# Designing a minibinder for a Eubacteriales transcriptional regulator

The target is a transcriptional regulator from Eubacteriales, or possibly one domain of it.

Target sequence: MTTSSFWNFISAAEDEYSVYRKRIMAKFSLSAAETDIIMFLANNPGYDTAADISKVRRILKSQVSVSVKSLCEKGLLTGTYKDGNKKSVHLSLTAKAKPVVTYGKKEQSDFAAVLFDGFTDEEIAAFERYHIKILDNINRKRSDK

Starting binder: HMTAKEIYLPLLEKAFGLRRQLRRQARKELRAANGEPDDDDDDDDDDDDDNEEVDELAKQLAKKEGPEFQKLKKIFEVLLPGVFNQ

Every structure and outcome here is a computer prediction, and none comes from an experiment.

## The first helix and its neighbors

The first mutant makes four replacements in the binder: Ala4→Gly, Phe16→Tyr, Asp42→Leu and Phe69→Tyr. Ala4 nestles against target Ile124, Phe127 and Glu128, while loop residue Asp42 grazes target Leu60. Phe16 covers the target's Ile10, Ala13, Glu14 and Tyr17, and Phe69 its Thr3, Phe6 and Trp7.

The predicted verdict is strongly detrimental. Both tyrosines add hydrogen bonds to the target backbone, but Gly4 loses its packing and may destabilize its helix. The starting design stays.

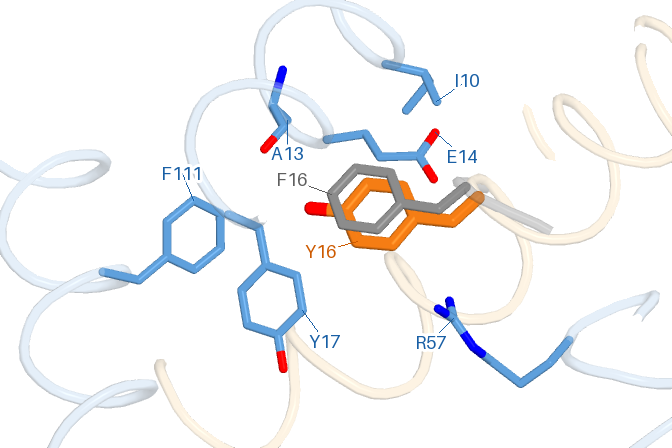
Phe16→Tyr beside target Ile10, Ala13, Glu14 and Tyr17, with the old side chain gray, the new one orange and target residues blue. The close-ups each come from a single predicted structure, whose polar contacts are dashed; the text goes by what most predictions agree on, which may be fewer bonds.

Next, Ala4→Ile joins Leu22→Thr, Ala58→Gln and Lys59→Arg. The original residues at 22, 58 and 59 all lean on target Trp7. Should these be adopted, the target is expected to be held far more weakly. No reliable binding arrangement emerges, leaving the cause open.

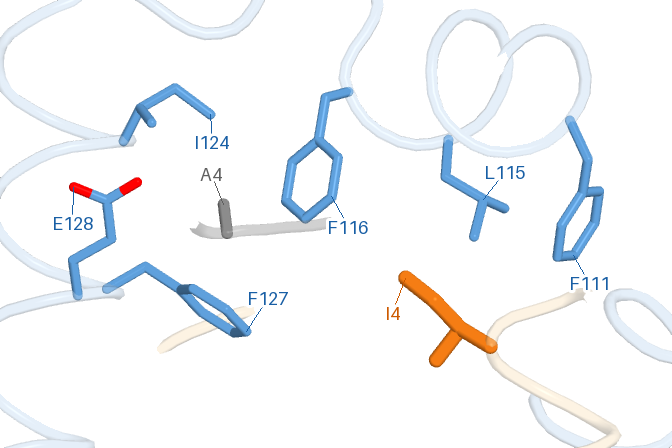
Ala4→Ile, overlaid on the earlier pose, near target Ile124, Phe127 and Glu128.

Ile7→Leu, Leu9→Glu, Gln21→Met and Arg23→His all sit in the first helix. Ile7 touches the target's Phe127, Glu128 and His131, and Leu9 its Gln108 and Phe111. Gln21 hydrogen-bonds to target Arg58, and Arg23 rests on target Trp7.

In the model, the combination seems to hurt. The contacts with target Phe127 and Phe111 at these positions disappear, as does the bond to Arg58. Charged glutamate is probably a poor substitute for leucine beside an aromatic ring.

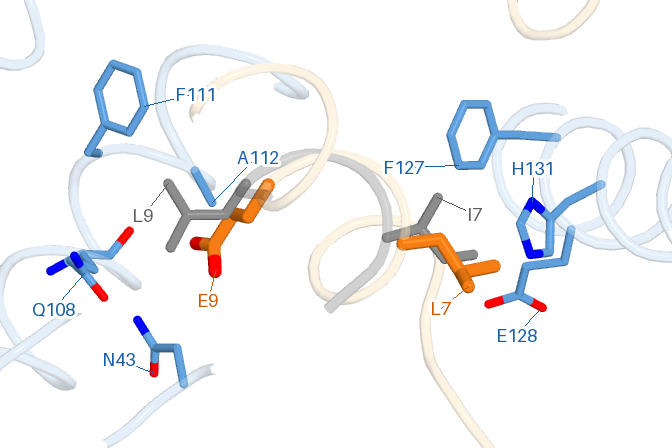
Ile7→Leu and Leu9→Glu near target Gln108, Phe111, Phe127 and His131.

Thr3→Ser and Asp42→Glu alter loop residues that brush target Glu128 and Leu60, respectively. The modelled complex is likely no different in strength. The longer Glu42 reaches Leu60, but this peripheral contact apparently matters little.

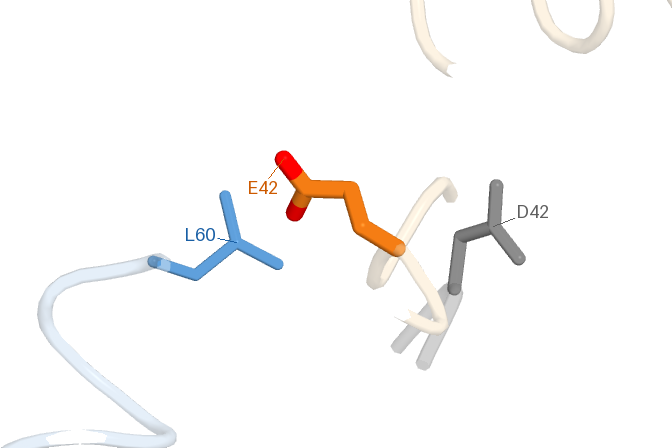
Asp42→Glu beside target Leu60.

Another mutant combines Met2→Leu, Tyr8→Arg, Arg19→Leu and Phe69→Ile. Met2 is peripheral, whereas Tyr8 lies among target Phe111, Leu115, Phe116 and Phe127. Arg19 bonds to the target's Ser11 and Glu14, near the patch Phe69 covers.

The computed verdict is heavily detrimental. Arg8 keeps only target Phe116, Leu19 cannot make the polar bonds, and Ile69 just skims target Phe6. Charge in an oily patch and a lost salt bridge could both contribute.

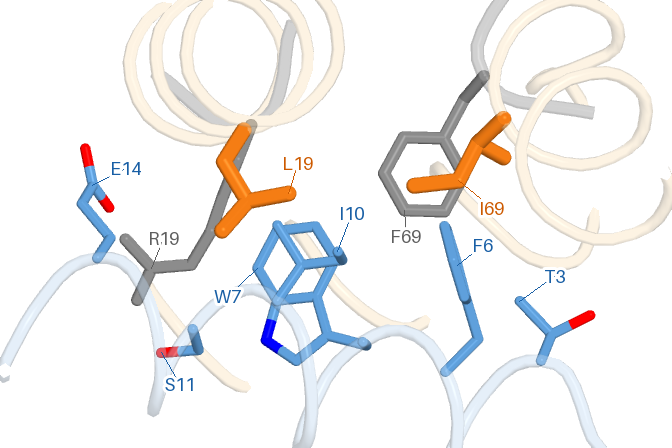
Arg19→Leu and Phe69→Ile near target Phe6, Trp7, Ser11 and Glu14.

## Polar contacts and the rim

Arg24→Asn and Glu77→Asp shorten two side chains that hydrogen-bond to the target backbone, at Arg58 and Met1 respectively. With these adopted, the predicted hold on the target weakens. Both bonds vanish, and Asn24 also loses arginine's contact with target Leu60. The shorter residues probably lack the reach.

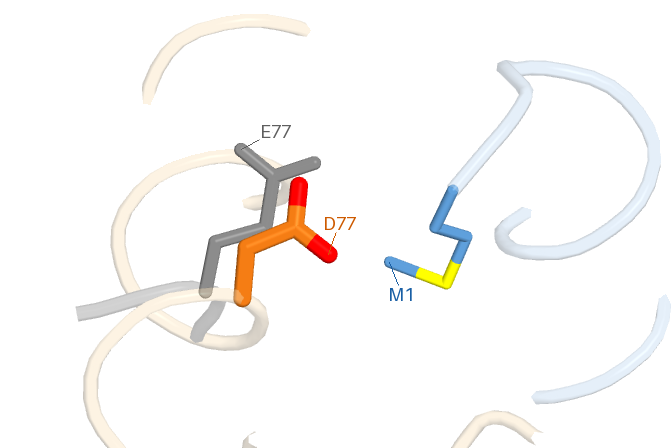
Glu77→Asp beside target Met1.

Met2→Ser, Ala4→His, Phe16→Tyr and Glu77→Met change a fringe residue, two packing positions in the first helix and the glutamate bonded to target Met1. The set seems to hurt predicted binding badly. The model settles on no dependable complex, so contacts cannot explain why.

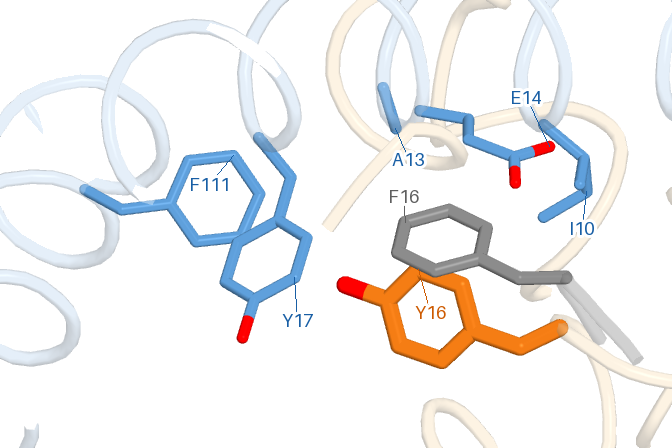
Phe16→Tyr, overlaid on the earlier pose, near target Ile10, Ala13, Glu14 and Tyr17.

Glu13→Gln removes the charge that pairs with target Arg57, while Ala58→Gly trims a second-helix residue touching target Trp7. The resulting complex is predicted to be tighter, and this becomes the best design so far.

Gln13 still lies against Arg57 without the salt bridge, and Gly58 only grazes Trp7. Binder Arg20 no longer sits close to the similarly charged Arg57, so reduced repulsion may explain the gain. Neither replacement can be credited alone.

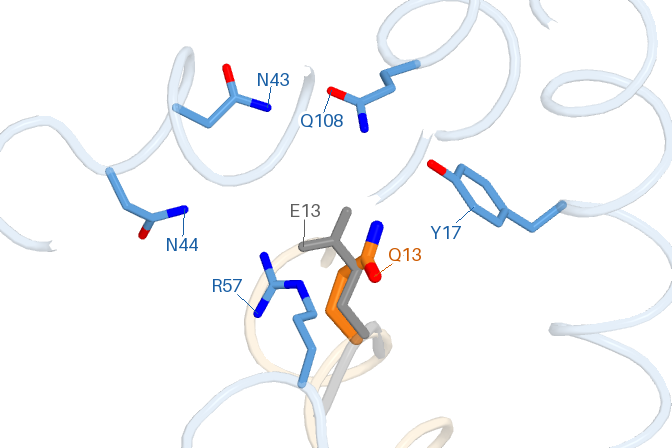
Glu13→Gln near target Tyr17 and Arg57.

On this new background come Thr3→Lys, beside target Glu128, and Phe84→Lys, at a tail position touching target Met1 and Phe9. The predicted verdict is inconsequential, and neither is kept. Lys3 forms no salt bridge and Lys84 loses its hold, suggesting that the tail's contacts are dispensable.

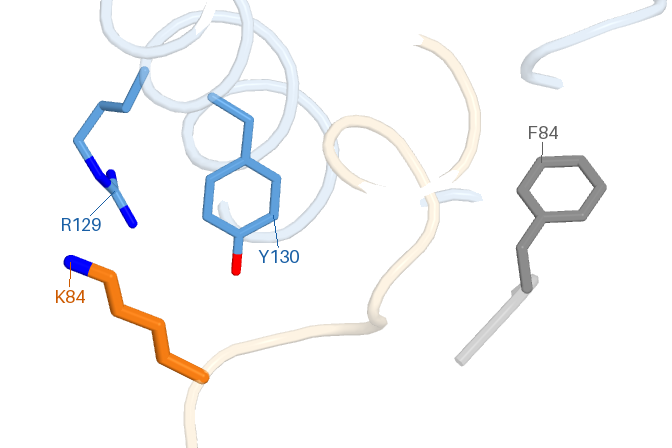
Phe84→Lys near target Arg129 and Tyr130, with the old binder overlaid on the new pose.

## The hydrophobic surfaces

Ala4→Trp, Phe16→Tyr, Leu72→Phe and Leu80→Met arrive together. Ala4 and Leu80 both meet target Phe127, Phe16 covers target Ile10 and its neighbors, and Leu72 skims target Phe6. Should they be adopted, the target is expected to be held more weakly.

Yet Trp4 and Met80 touch more of the target, and Tyr16 bonds to the backbone of target Ala13. The contacts do not explain the decline. Tyr16 recurs in unfavorable mutants, though always in company.

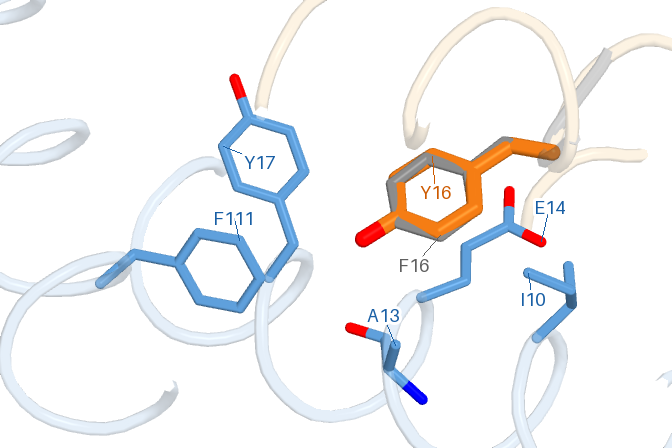
Phe16→Tyr among target Ile10, Ala13, Glu14, Tyr17 and Phe111.

Leu9→Tyr and Phe76→Tyr put hydroxyl groups at two nonpolar positions. Leu9 touches the target's Gln108 and Phe111, and Phe76 its Phe6 and Phe9. The pair seems to hurt computed binding.

Tyr76 keeps its partners, while Tyr9 hydrogen-bonds to target Tyr17 and Gln108 but leaves Phe111. Glu9 loses that ring too, so leucine's nonpolar packing may be worth more than new polar bonds.

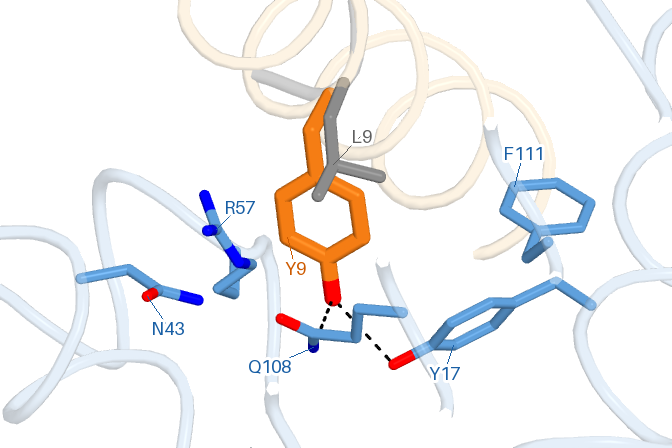
Leu9→Tyr near target Tyr17, Gln108 and Phe111.

Phe16→Leu, Arg19→Asn, Arg20→Trp and Phe84→Lys change the tail and three residues around target Glu14, including both arginines that pair with it. The complex is likely far looser than with the best design so far, by prediction. No trustworthy structure results, but removing both positive charges and the neighboring ring is a plausible cause.

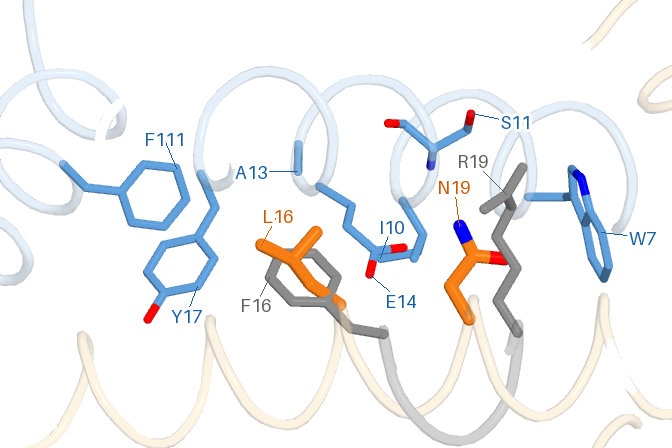
Arg19→Asn and Phe16→Leu, overlaid on the earlier pose, near target Ile10, Ser11 and Glu14.

The next mutant carries Tyr8→Leu, Asp43→Glu, Val78→Met and Phe84→Tyr. Tyr8 currently meets target Leu115, Phe116 and Phe127. Asp43 brushes the target's Leu60 and Gln63, Val78 skims its Tyr130, and Phe84 touches its Met1 and Phe9.

The predicted verdict is beneficial, and all four enter the best design so far. Leu8 keeps target Leu115 and Phe116, Met78 reaches target Ile134, and binder Leu80 picks up target Phe119. Glu43 and Tyr84 gain no partners. A better hydrophobic fit is the likely reason, with leucine suiting position 8 as arginine apparently does not.

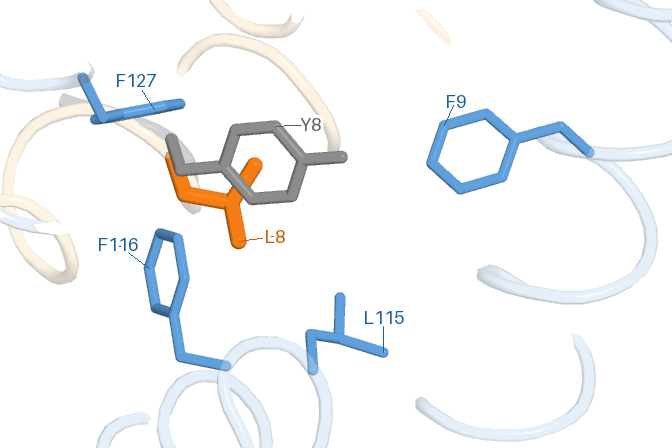
Tyr8→Leu near target Leu115, Phe116 and Phe127.

## The acidic loop and the binder's ends

Asp42→Ser and Asp49→Ser remove charges from the loop, where Asp42 grazes target Leu60 and Asp49 sits near the similarly charged target Asp15. With these adopted, the target is expected to be held about equally tightly. Neither serine makes a lasting contact, and any repulsion relieved is probably minor. The design stays unchanged.

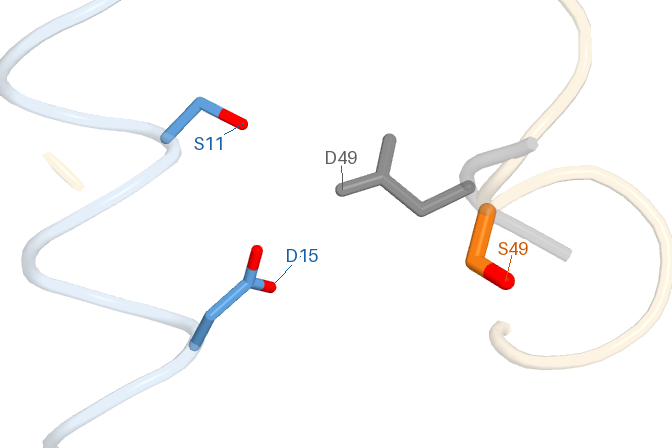
Asp49→Ser near target Ser11 and Asp15.

Thr3→His comes with Lys5→Gln. Thr3 brushes the target's Glu128, and Lys5 lies along its Ala112, Ala113 and Phe116. The change seems to do little to predicted binding. Gln5 trades Ala113 for a hydrogen bond to target Ser109, perhaps an even exchange, and His3 remains marginal.

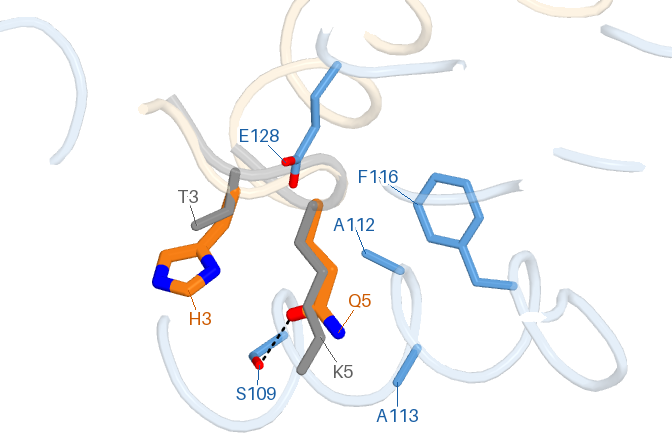
Lys5→Gln and Thr3→His near target Ser109, Ala112, Phe116 and Glu128.

Asp46→Asn alters a loop residue with no regular partner, and Tyr84→Val shrinks the one touching target Met1. The modelled complex is likely about as tight as before. Asn46 stays free and Val84 still reaches Met1, so a ring appears unnecessary there.

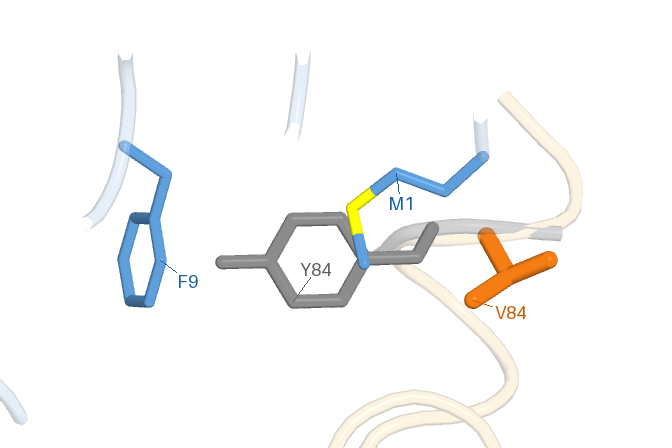
Tyr84→Val near target Met1 and Phe9.

## The third helix and the target's N terminus

Ile7→Thr, Arg20→Lys, Phe69→Trp and Glu77→Asp come next. Ile7 packs around target Phe127, Arg20 bonds to target Glu14 and the Arg57 backbone, and Phe69 and Glu77 hold the target's N-terminal region. The computed verdict is detrimental.

Lys20 keeps the salt bridge, but both it and Asp77 lose their backbone bonds. Thr7 drops target Glu128, and Trp69 swaps target Thr3 for Ile10. Reach may again matter, though the effects cannot be separated.

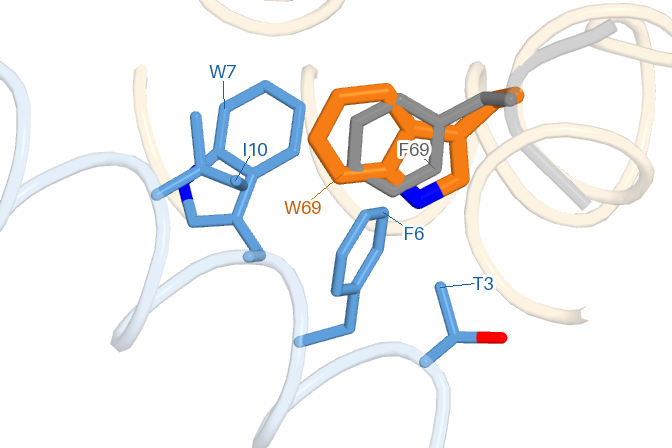
Phe69→Trp among target Thr3, Phe6, Trp7 and Ile10.

Phe69→Asn and Phe76→Leu remove two rings that share target Phe6 and also touch its Trp7 and Phe9, respectively. Should they be adopted, the predicted hold becomes much weaker. Asn69 disengages, Leu76 keeps only Phe6, and binder Gln70 and Lys73 lose target Thr3. The rings probably anchor this helix against the target's aromatic face.

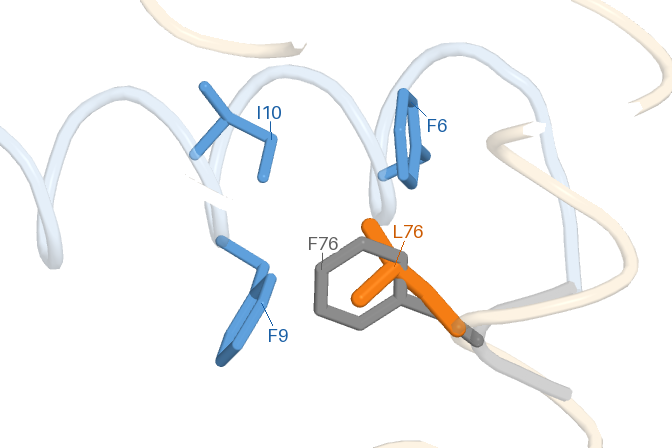
Phe76→Leu near target Phe6, Phe9 and Ile10.

Lys5→Arg and Lys73→Met accompany two reversions, Glu43→Asp and Tyr84→Phe. Lys5 lies by target Ala112, Glu43 grazes target Gln63, and Tyr84 touches target Met1. Lys73 bonds to that methionine's backbone and also meets target Thr2, Thr3 and Phe6.

In the model, these seem to do essentially nothing. Met73 retains only Met1 and Phe6, while Arg5 bonds to target Ser109 and Phe84 regains target Phe9. Unless effects cancel, the reversions suggest that the earlier gain came from Leu8, Met78 or both.

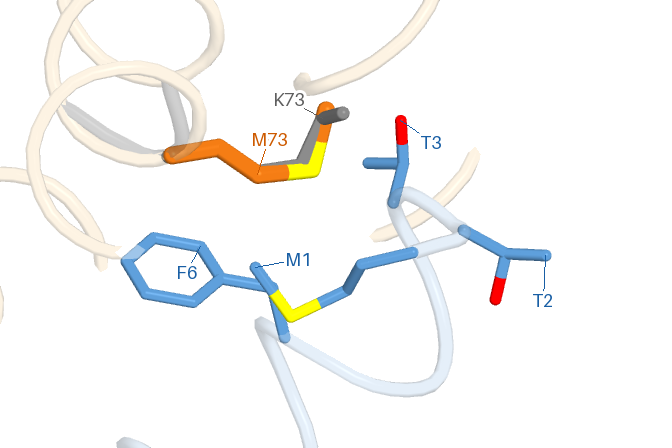
Lys73→Met near target Met1, Thr2, Thr3 and Phe6.

## What this target wants

The best design overall carries Tyr8→Leu, Glu13→Gln, Asp43→Glu, Ala58→Gly, Val78→Met and Phe84→Tyr. It is predicted to bind far better than the starting design, with a confidently modelled interface.

Final binder: HMTAKEILLPLLQKAFGLRRQLRRQARKELRAANGEPDDDDDEDDDDDDDNEEVDELGKQLAKKEGPEFQKLKKIFEMLLPGVYNQ

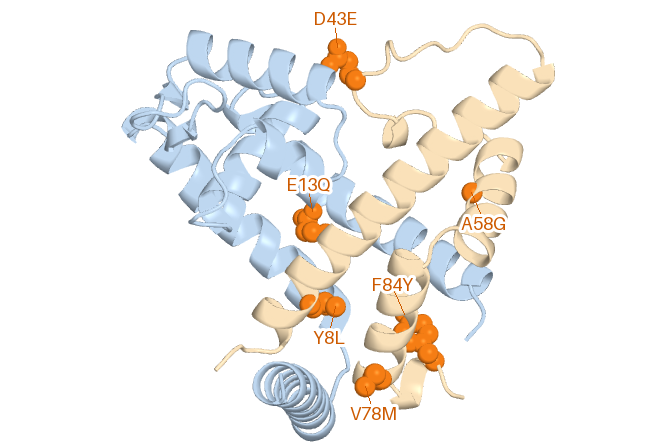
The final complex, with the target pale blue, the binder pale orange and side chains that differ from the start as orange spheres.

The predictions favor nonpolar coverage of two target surfaces. The one running from Phe111 to Ile134 takes binder Ala4, Ile7, Leu8, Leu9, Met78, Leu79 and Leu80. The other, around target Phe6, Trp7, Phe9 and Ile10, suits phenylalanines at binder positions 16, 69 and 76.

Around these patches, they favor long polar side chains: Arg19 and Arg20 for target Glu14, Arg24 for the backbone of target Arg58, and Glu77 for that of target Met1. Neutral Gln13, paired with Gly58, is preferred despite losing a salt bridge. Binder positions 3, 5 and 84 and the tested acidic loop positions look tolerant.

The predictions argue against charge at binder positions 8 and 9, shortening the polar anchors, and replacing Ala4 or the central phenylalanines, even when that adds hydrogen bonds. Because every mutant combines replacements, these preferences are inferences about individual positions.